# Reading a minibinder interface, mutant by mutant

A tyrosine on a helix of the target, the master regulator for biofilm formation, offers a binder both a ring to lean on and a hydrogen-bonding partner. Around it lies a largely helical surface, which a 74-residue minibinder meets with two helices of its own.

Target sequence: MAEQGLKNDQVKGHDGEHHHHDGCNHGEGPSIPSFHTRDLIVKDDILQKTRELADVIYHSAEVQQYRRAEAQINGNKRIQDLIAQIKKKQKEVVAFETTFKNADMVKKIEAEMETLQDELDGIPIVSQFQQSQSDINYLLQMVVTVIRDTVSEKINMEDAQLPDPEECID

Starting binder: SSPAEIEAQMRAILRTYDQNMENLAILKIIFADKLRKEGVGEDEVPGRVDKPFFLFDFFFYVKMQRQLRAVAAQ

Modelled complex:
Amino acid sequence: MAEQGLKNDQVKGHDGEHHHHDGCNHGEGPSIPSFHTRDLIVKDDILQKTRELADVIYHSAEVQQYRRAEAQINGNKRIQDLIAQIKKKQKEVVAFETTFKNADMVKKIEAEMETLQDELDGIPIVSQFQQSQSDINYLLQMVVTVIRDTVSEKINMEDAQLPDPEECID
Amino acid sequence: SSPAEIEAQMRAILRTYDQNMENLAILKIIFADKLRKEGVGEDEVPGRVDKPFFLFDFFFYVKMQRQLRAVAAQ
């Protein structure tokens, strides 16, 4: 049942995080959880364009296919049972690897998970769901790349006028 | 494969996973915006955003772990 934190627990990877300054104490524009609060420092025209883009993405064929496949998976008891079994074995692998240090047992459980995962992947609606994930990732990556490249191109055109750092300070 | 090649393969798998998680964060923002337009209260938005993407997280994580195990077995 650690599903909510499963992927996030691994995200840090390092205790020496240079500094969390806690710059996210409250209201700063890019905080994802604070969506469109009055304390955001973003111009209204940028926000309006961003909302228009989000609306187009939400109604895209890729996102709508994802939503349809997700609903079918959530209503399928066999698929949910397979997911639950895989999650249980993931926990068992961690226990045998870290607490009991039993490599033979880890290999056995991992082989059982591979069988369950193959069975899951063989169900047509699961394959369709995974394709929709790939399609959405490609779409979002393309959007992010276009924005990043466009902004970088504009900055580079102004690069020859970079002021002396001391000049910029004042 | 040499140890350096194996390490490079694992790094590429982890990089792909990190990119997928970044894209998921963008999608959560998009869904949160739609919920707000539908009149969902700010207190309810985070819970409703995270629930629809639970399967998304699960399948990406499982895929990444399978790929890492396959490379480690070389």
């Amino acid at each position: 049942m650690a599903e909510q934190g499963l992927k996030n627990d691994q995200v840090k990877g390092h205790d020496g995080e240079h500094h969390h300054h806690d710059g996210c104490n409250h209201g700063e524009g890019p905080s994802i959880p604070s969506f469109h609060t009055r304390d955001l420092i973003v111009k209204d025209d940028i926000l309006q364009k961003t909302r228009e883009l989000a609306d187009v993405i939400y109604h895209s064929a890729e996102v709508q296919q994802y939503r349809r496949a997700e609903a079918q998976i959530n209503g399928n008891k066999r698929i949910q049972d397979l997911i639950a079994q895989i999650k249980k074995k993931q926990k068992e692998v961690v226990a045998f690897e870290t607490t009991f240090k039993n490599a033979d047992m880890v290999k056995k459980i991992e082989a059982e998970m591979e069988t369950l995962q193959d069975e899951l992947d063989g169900i047509p609606i699961v394959s369709q769901f995974q394709q929709s994930q790939s399609d959405i990732n490609y779409l979002l990556q393309m959007v992010v790349t276009v924005i990043r490249d466009t902004v970088s191109e504009k900055i580079n055109m102004e690069d020859a006028q970079l002021p002396d750092p001391e000049e910029c300070i004042d | 494969s040499s140890p350096a090649e194996i390490e490079a393969q694992m790094r590429a798998i982890l990089r792909t996973y990190d990119q997928n998680m970044e894209n998921l964060a963008i999608l959560k923002i998009i869904f949160a915006d739609k919920l707000r337009k539908e009149g969902v209260g700010e207190d309810e938005v985070p819970g409703r955003v995270d629930k629809p993407f639970f399967l998304f997280d699960f399948f990406f994580y499982v895929k990444m772990q399978r790929q890492l195990r396959a490379v480690a077995a070389q």

All structures and effects on binding described here are computed rather than measured. Each mutant is made from the best design so far, called the parent, and compared with it.

## Leu27Arg

Relative to the parent, Leu27Arg makes the predicted interaction far weaker. Leu27, on the binder's first helix, rests against target Ile136, whereas the arginine finds no lasting partner. The binder shifts, and that helix loses contacts with target Ala54, Asn137 and Leu140. A charged group probably suits this greasy patch poorly, and leucine stays.

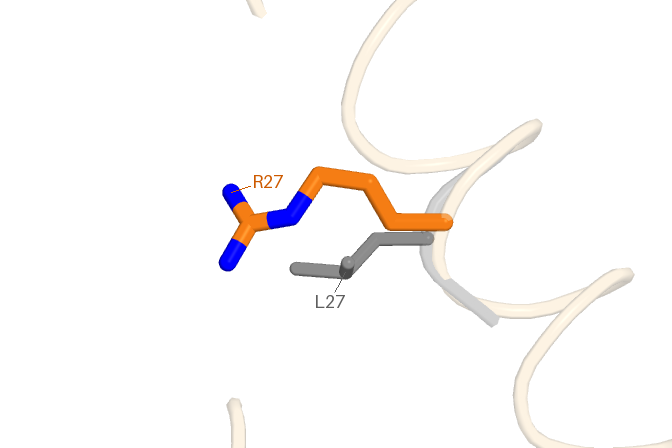
Leu27Arg, with the old binder laid onto the new pose, the old side chain gray and the new one orange; target residues, blue in close-ups, are too distant to be drawn here. In every panel, a dashed line is a polar contact in that particular model; only those that persist from model to model count as bonds in the text.

## Ile30Leu

Ile30Leu yields a binder predicted to grip less firmly than the parent. From the first helix, isoleucine reaches target Ala54, Ile57 and Tyr58, but leucine keeps only Ala54. The pose moves, and binder Phe31 leaves target Arg67. Since the two side chains are isomers, the likely issue is where they branch. Isoleucine is retained.

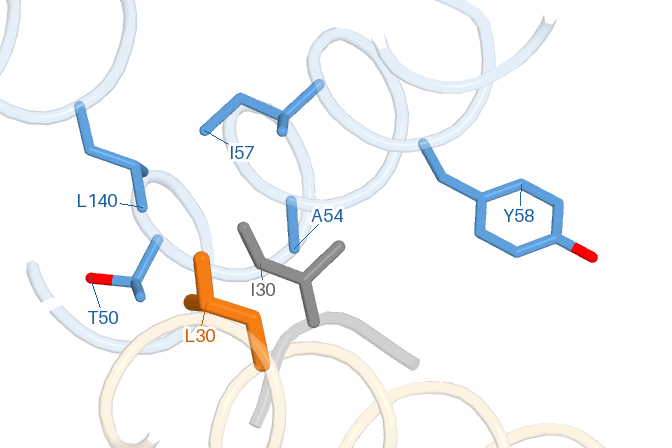
Ile30Leu beside target Thr50, Ala54, Ile57, Tyr58 and Leu140.

## Asn20Glu and Pro52Ala

The binder bearing Asn20Glu and Pro52Ala is predicted to stick better than the parent. On the first helix, Glu20 only grazes target Asn137, to which the asparagine makes a hydrogen bond. On the second, Ala52 preserves proline's backbone hydrogen bond to target Tyr66.

Elsewhere, binder Asn23 gains a hydrogen bond to target Asn137 and binder Gln19 meets target Gln141, while binder Phe31 loses its packing against target Tyr58, Val63 and Arg67. This mixed exchange does not readily explain the gain, and neither mutation can be credited alone. Both pass into the new parent.

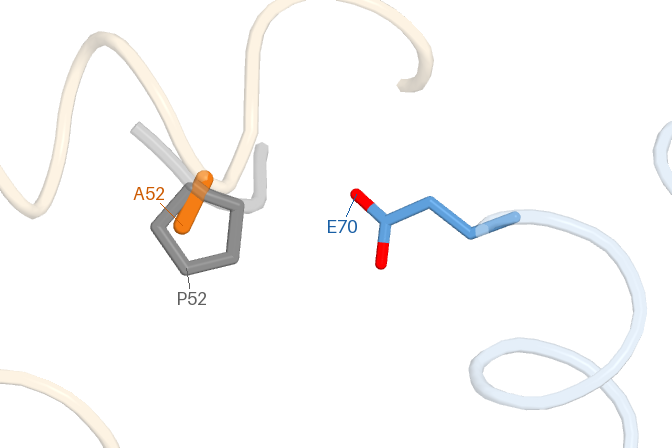
Pro52Ala, shown with target Glu70.

## Leu27Met

With Leu27Met on the binder, predicted binding is level with the parent's. Methionine covers target Ile136 and Leu140, as leucine now does, although the pose shifts and contacts with target Tyr58 and Tyr66 are lost. A flexible hydrophobic side chain of similar size seems an adequate substitute, but it is not carried forward.

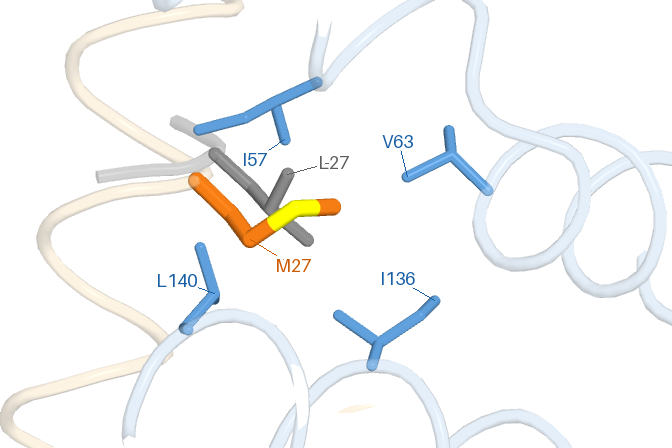
Leu27Met among target Ile57, Val63, Ile136 and Leu140.

## Gln19Ser

Gln19Ser makes the modelled interaction neither stronger nor weaker than the parent's. This first-helix position trades packing against target Gln141 for a hydrogen bond to it, with a shift in pose. The two contacts may be worth about the same, and the parent keeps glutamine.

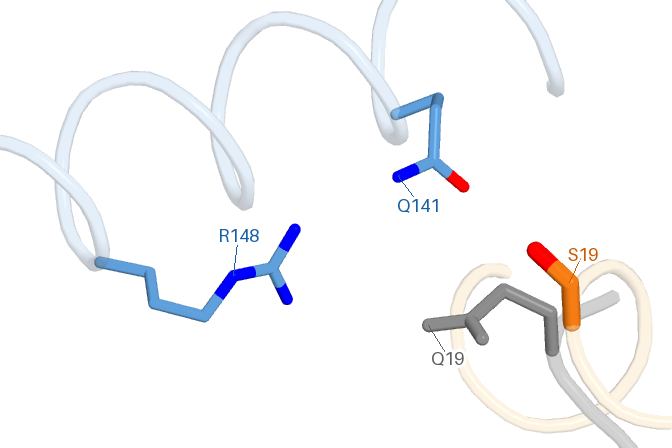
Gln19Ser near target Gln141 and Arg148.

## Leu27Trp and Arg69Lys

Together, Leu27Trp and Arg69Lys yield a binder expected to grip far less firmly than the parent. In the parent, Leu27 lies against target Ile136 and Leu140, while Arg69, on the second helix, touches target Glu110 and forms a salt bridge with target Glu114. The mutant cannot be placed reliably, so its contacts are unknown. Tryptophan may be too bulky, lysine may pair less well with the acid, or both. Neither is kept.

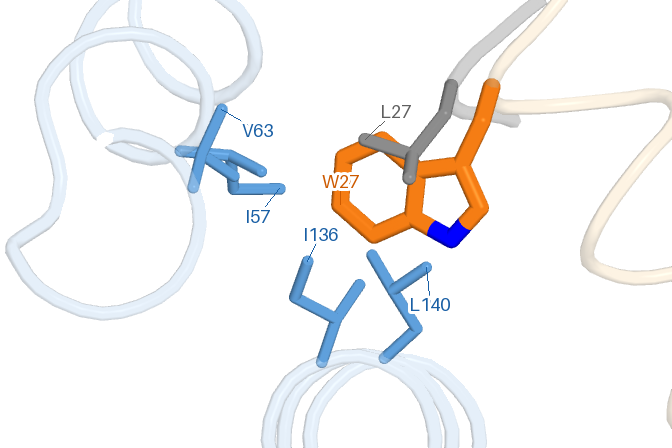
Leu27Trp, with the mutant laid onto the parent's pose, among target Ile57, Val63, Ile136 and Leu140.

## Glu20Ser

The binder bearing Glu20Ser is predicted to stick about as well as the parent. Serine restores a hydrogen bond to target Asn137, binder Asn23 meets target Gln141, and binder Lys34 forms a salt bridge with target Asp55. Polar groups must give up water to pair with each other, which may explain why these additions bring no clear benefit. Glu20 stays.

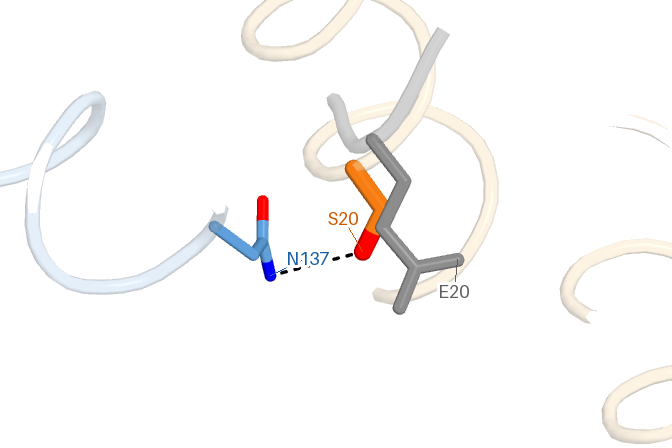
Glu20Ser next to target Asn137.

## Phe53Asp

Phe53Asp sends predicted binding far below the parent's. The phenylalanine, on the second helix, only brushes target Tyr66, yet the aspartate mutant has no dependable pose and is dropped. So light a contact hardly explains the loss. Possibly a charge is costly beside the target's ring, or aspartate, a poor helix former, unsettles this part of the binder.

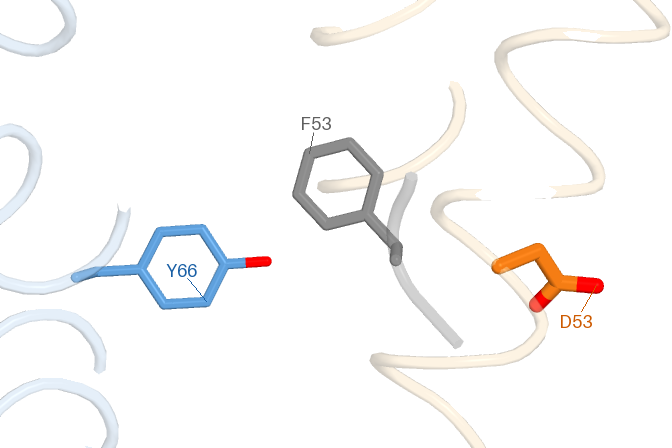
Phe53Asp, with the mutant laid onto the parent's pose, beside target Tyr66.

## Asp33Leu

Relative to the parent, Asp33Leu leaves the computed strength of the interaction about the same. The first helix gives up a salt bridge to target Arg51 for a faint touch on target Ala54, and binder Leu27 loses target Ile136. The salt bridge appears dispensable, but leucine offers no advantage and is not adopted.

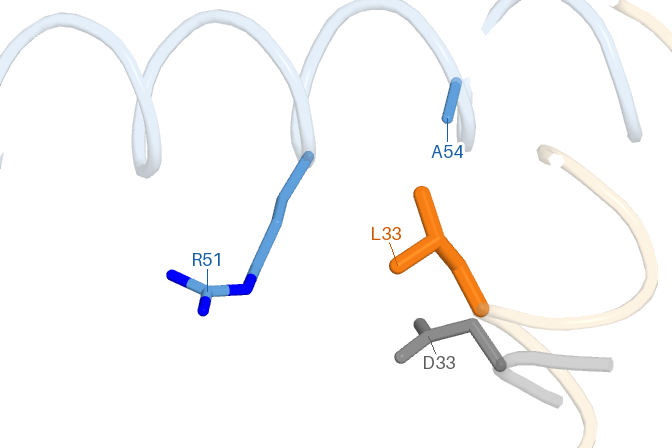
Asp33Leu with target Arg51 and Ala54.

## Phe59Ser

Phe59Ser yields a binder with a far weaker predicted grip than the parent. From the second helix, Phe59 nestles among target Leu120, Val126, Phe129 and Gln130. With serine there, no trustworthy pose emerges. A small polar side chain presumably leaves this mostly hydrophobic pocket unfilled, suggesting that the ring is an anchor. It remains in place.

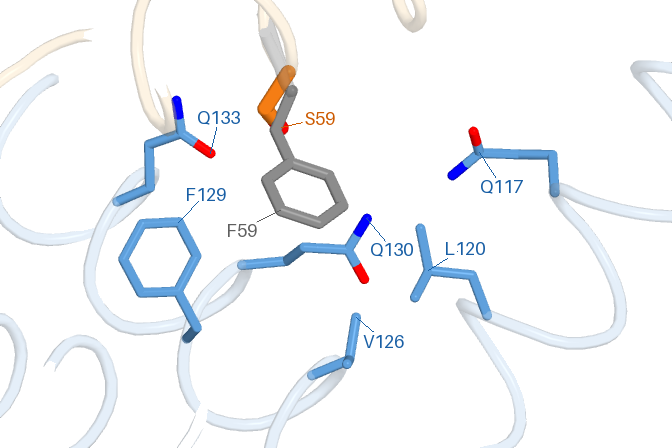
Phe59Ser, with the mutant laid onto the parent's pose, among target Gln117, Leu120, Val126, Phe129, Gln130 and Gln133.

## Phe60Ser

The binder bearing Phe60Ser is predicted to stick better than the parent. Phe60 leans on target Gln133, whereas serine makes a hydrogen bond to it. As the pose shifts, binder Glu20 settles against target Asn137 and binder Lys34 pairs with target Asp55. Binder Phe56 gains a backbone hydrogen bond to target Tyr66 but loses touch with target Ile136.

The same substitution thus has opposite effects at neighbouring positions on the second helix. Position 60 faces a polar amide, which plausibly prefers a hydroxyl to a large ring, though the new pose may also contribute. Ser60 joins Glu20 and Ala52 in the parent.

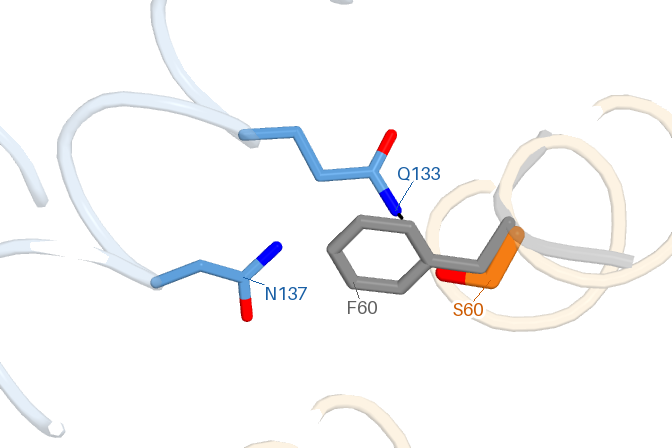
Phe60Ser beside target Gln133 and Asn137.

## Phe56Trp

With Phe56Trp on the second helix, predicted binding is flat against the parent. Tryptophan keeps the packing and backbone hydrogen bonds with target Tyr66 and Gln133, and extends to target Ile136 and Asn137. Binder Phe58 also reaches target Leu120. There seems to be room for the larger ring, but the extra contact brings no evident reward, so phenylalanine stays.

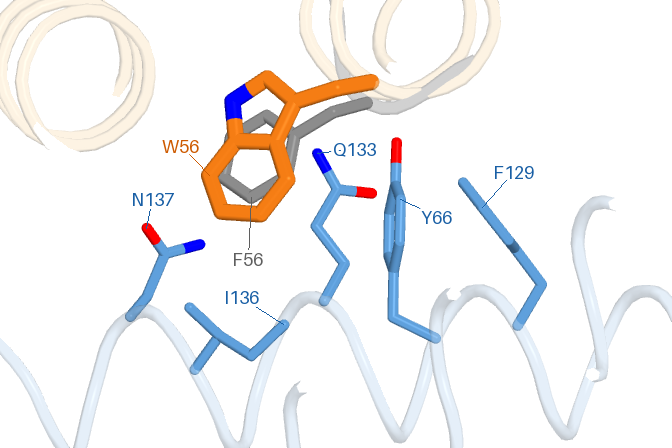
Phe56Trp among target Tyr66, Phe129, Gln133, Ile136 and Asn137.

## Met10Lys

Met10Lys neither strengthens nor weakens the predicted interaction relative to the parent. Early in the first helix, methionine just skims target Glu3, and lysine makes no persistent contact. The position looks peripheral, and the parent is unchanged.

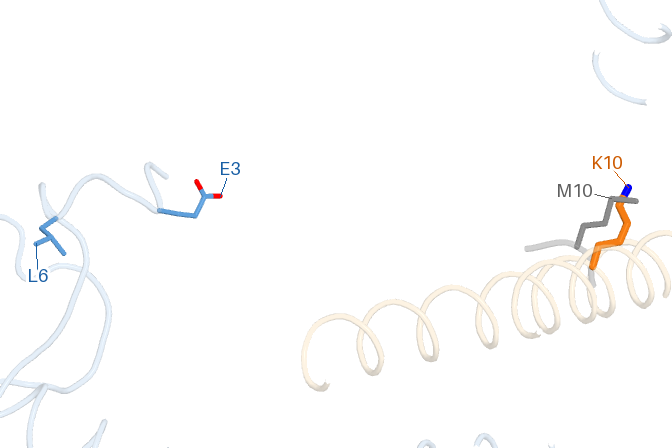
Met10Lys near target Glu3 and Leu6.

## Lys51Gln

Lys51Gln yields a binder expected to grip about as firmly as the parent. Either side chain on the second helix makes only glancing contact with target Glu70, so the positive charge probably contributes little. Lysine is retained.

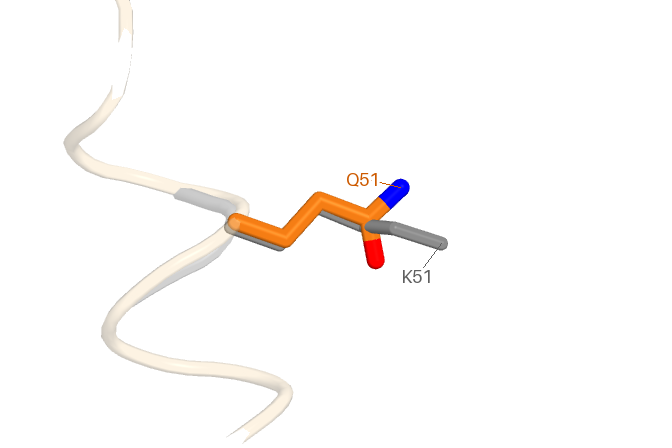
Lys51Gln, with no target residue near enough to be drawn.

## Arg11Asn

The binder bearing Arg11Asn is modelled to stick about as well as the parent. Neither residue engages the target steadily from this first-helix position, which fits the lack of effect. The mutation is left behind.

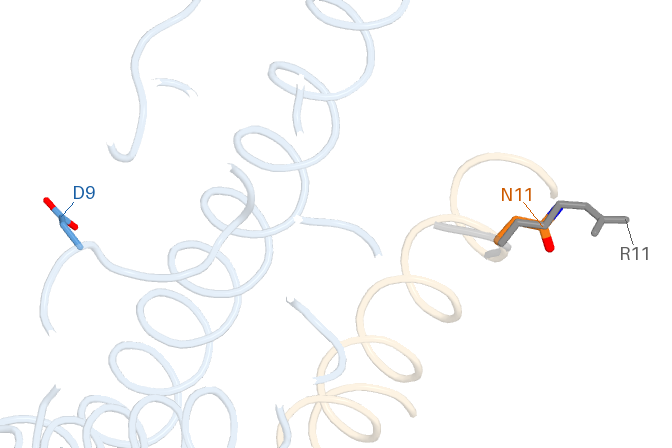
Arg11Asn, shown with target Asp9.

## Phe53Leu

With Phe53Leu on the binder, predicted binding rises above the parent's. Both side chains lie against target Tyr66, so the contacts do not explain the gain. Taken with the aspartate mutant, the result suggests that this position prefers a hydrophobic residue, with leucine perhaps fitting or supporting the helix better. Leu53 is kept.

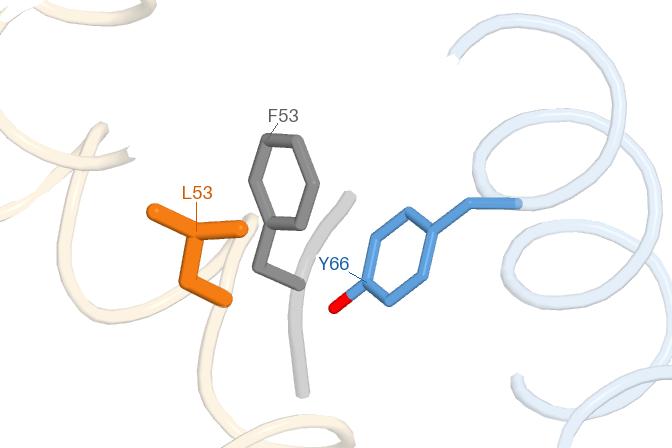
Phe53Leu beside target Tyr66.

## The resulting design

The best design carries Asn20Glu, Pro52Ala, Phe53Leu and Phe60Ser, and its predicted binding is far better than that of the starting binder.

Final binder: SSPAEIEAQMRAILRTYDQEMENLAILKIIFADKLRKEGVGEDEVPGRVDKALFLFDFFSYVKMQRQLRAVAAQ

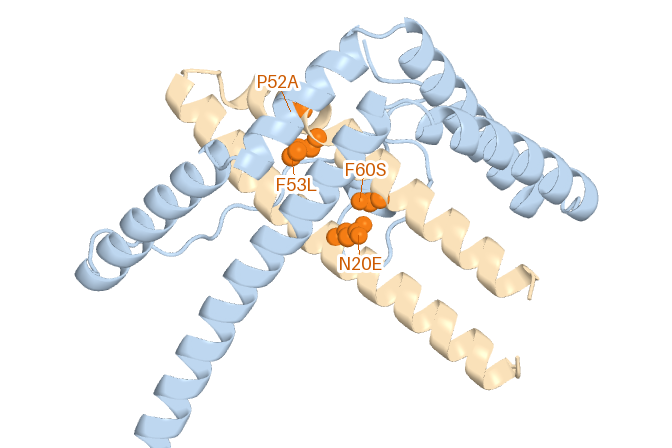
The whole final complex, with the target pale blue, the binder pale orange and the side chains that differ from the start as orange spheres.

## What this target wants

On the binder's first helix, the predictions favor medium-sized hydrophobic side chains: leucine or methionine at position 27 against target Ile136 and Leu140, and isoleucine at 30 against target Ala54, Ile57 and Tyr58. On the second, they favor leucine at 53 beside target Tyr66, phenylalanine at 59 in the pocket around target Phe129, and serine at 60 facing target Gln133. Position 56 accepts phenylalanine or tryptophan, while binder Glu20 and Ala52 are supported only as a pair.

The modelled interface also sets binder Leu55 and Phe58 against target isoleucines, and binder Arg66 and Arg69 against the acidic stretch around target Glu114, although no mutant isolates their contributions.

The predictions argue against arginine at binder position 27, leucine at 30, aspartate at 53, serine at 59, and the combination of Trp27 with Lys69. They give little reward for extra contacts alone, and favor matching each side chain's shape and polarity to the patch it faces.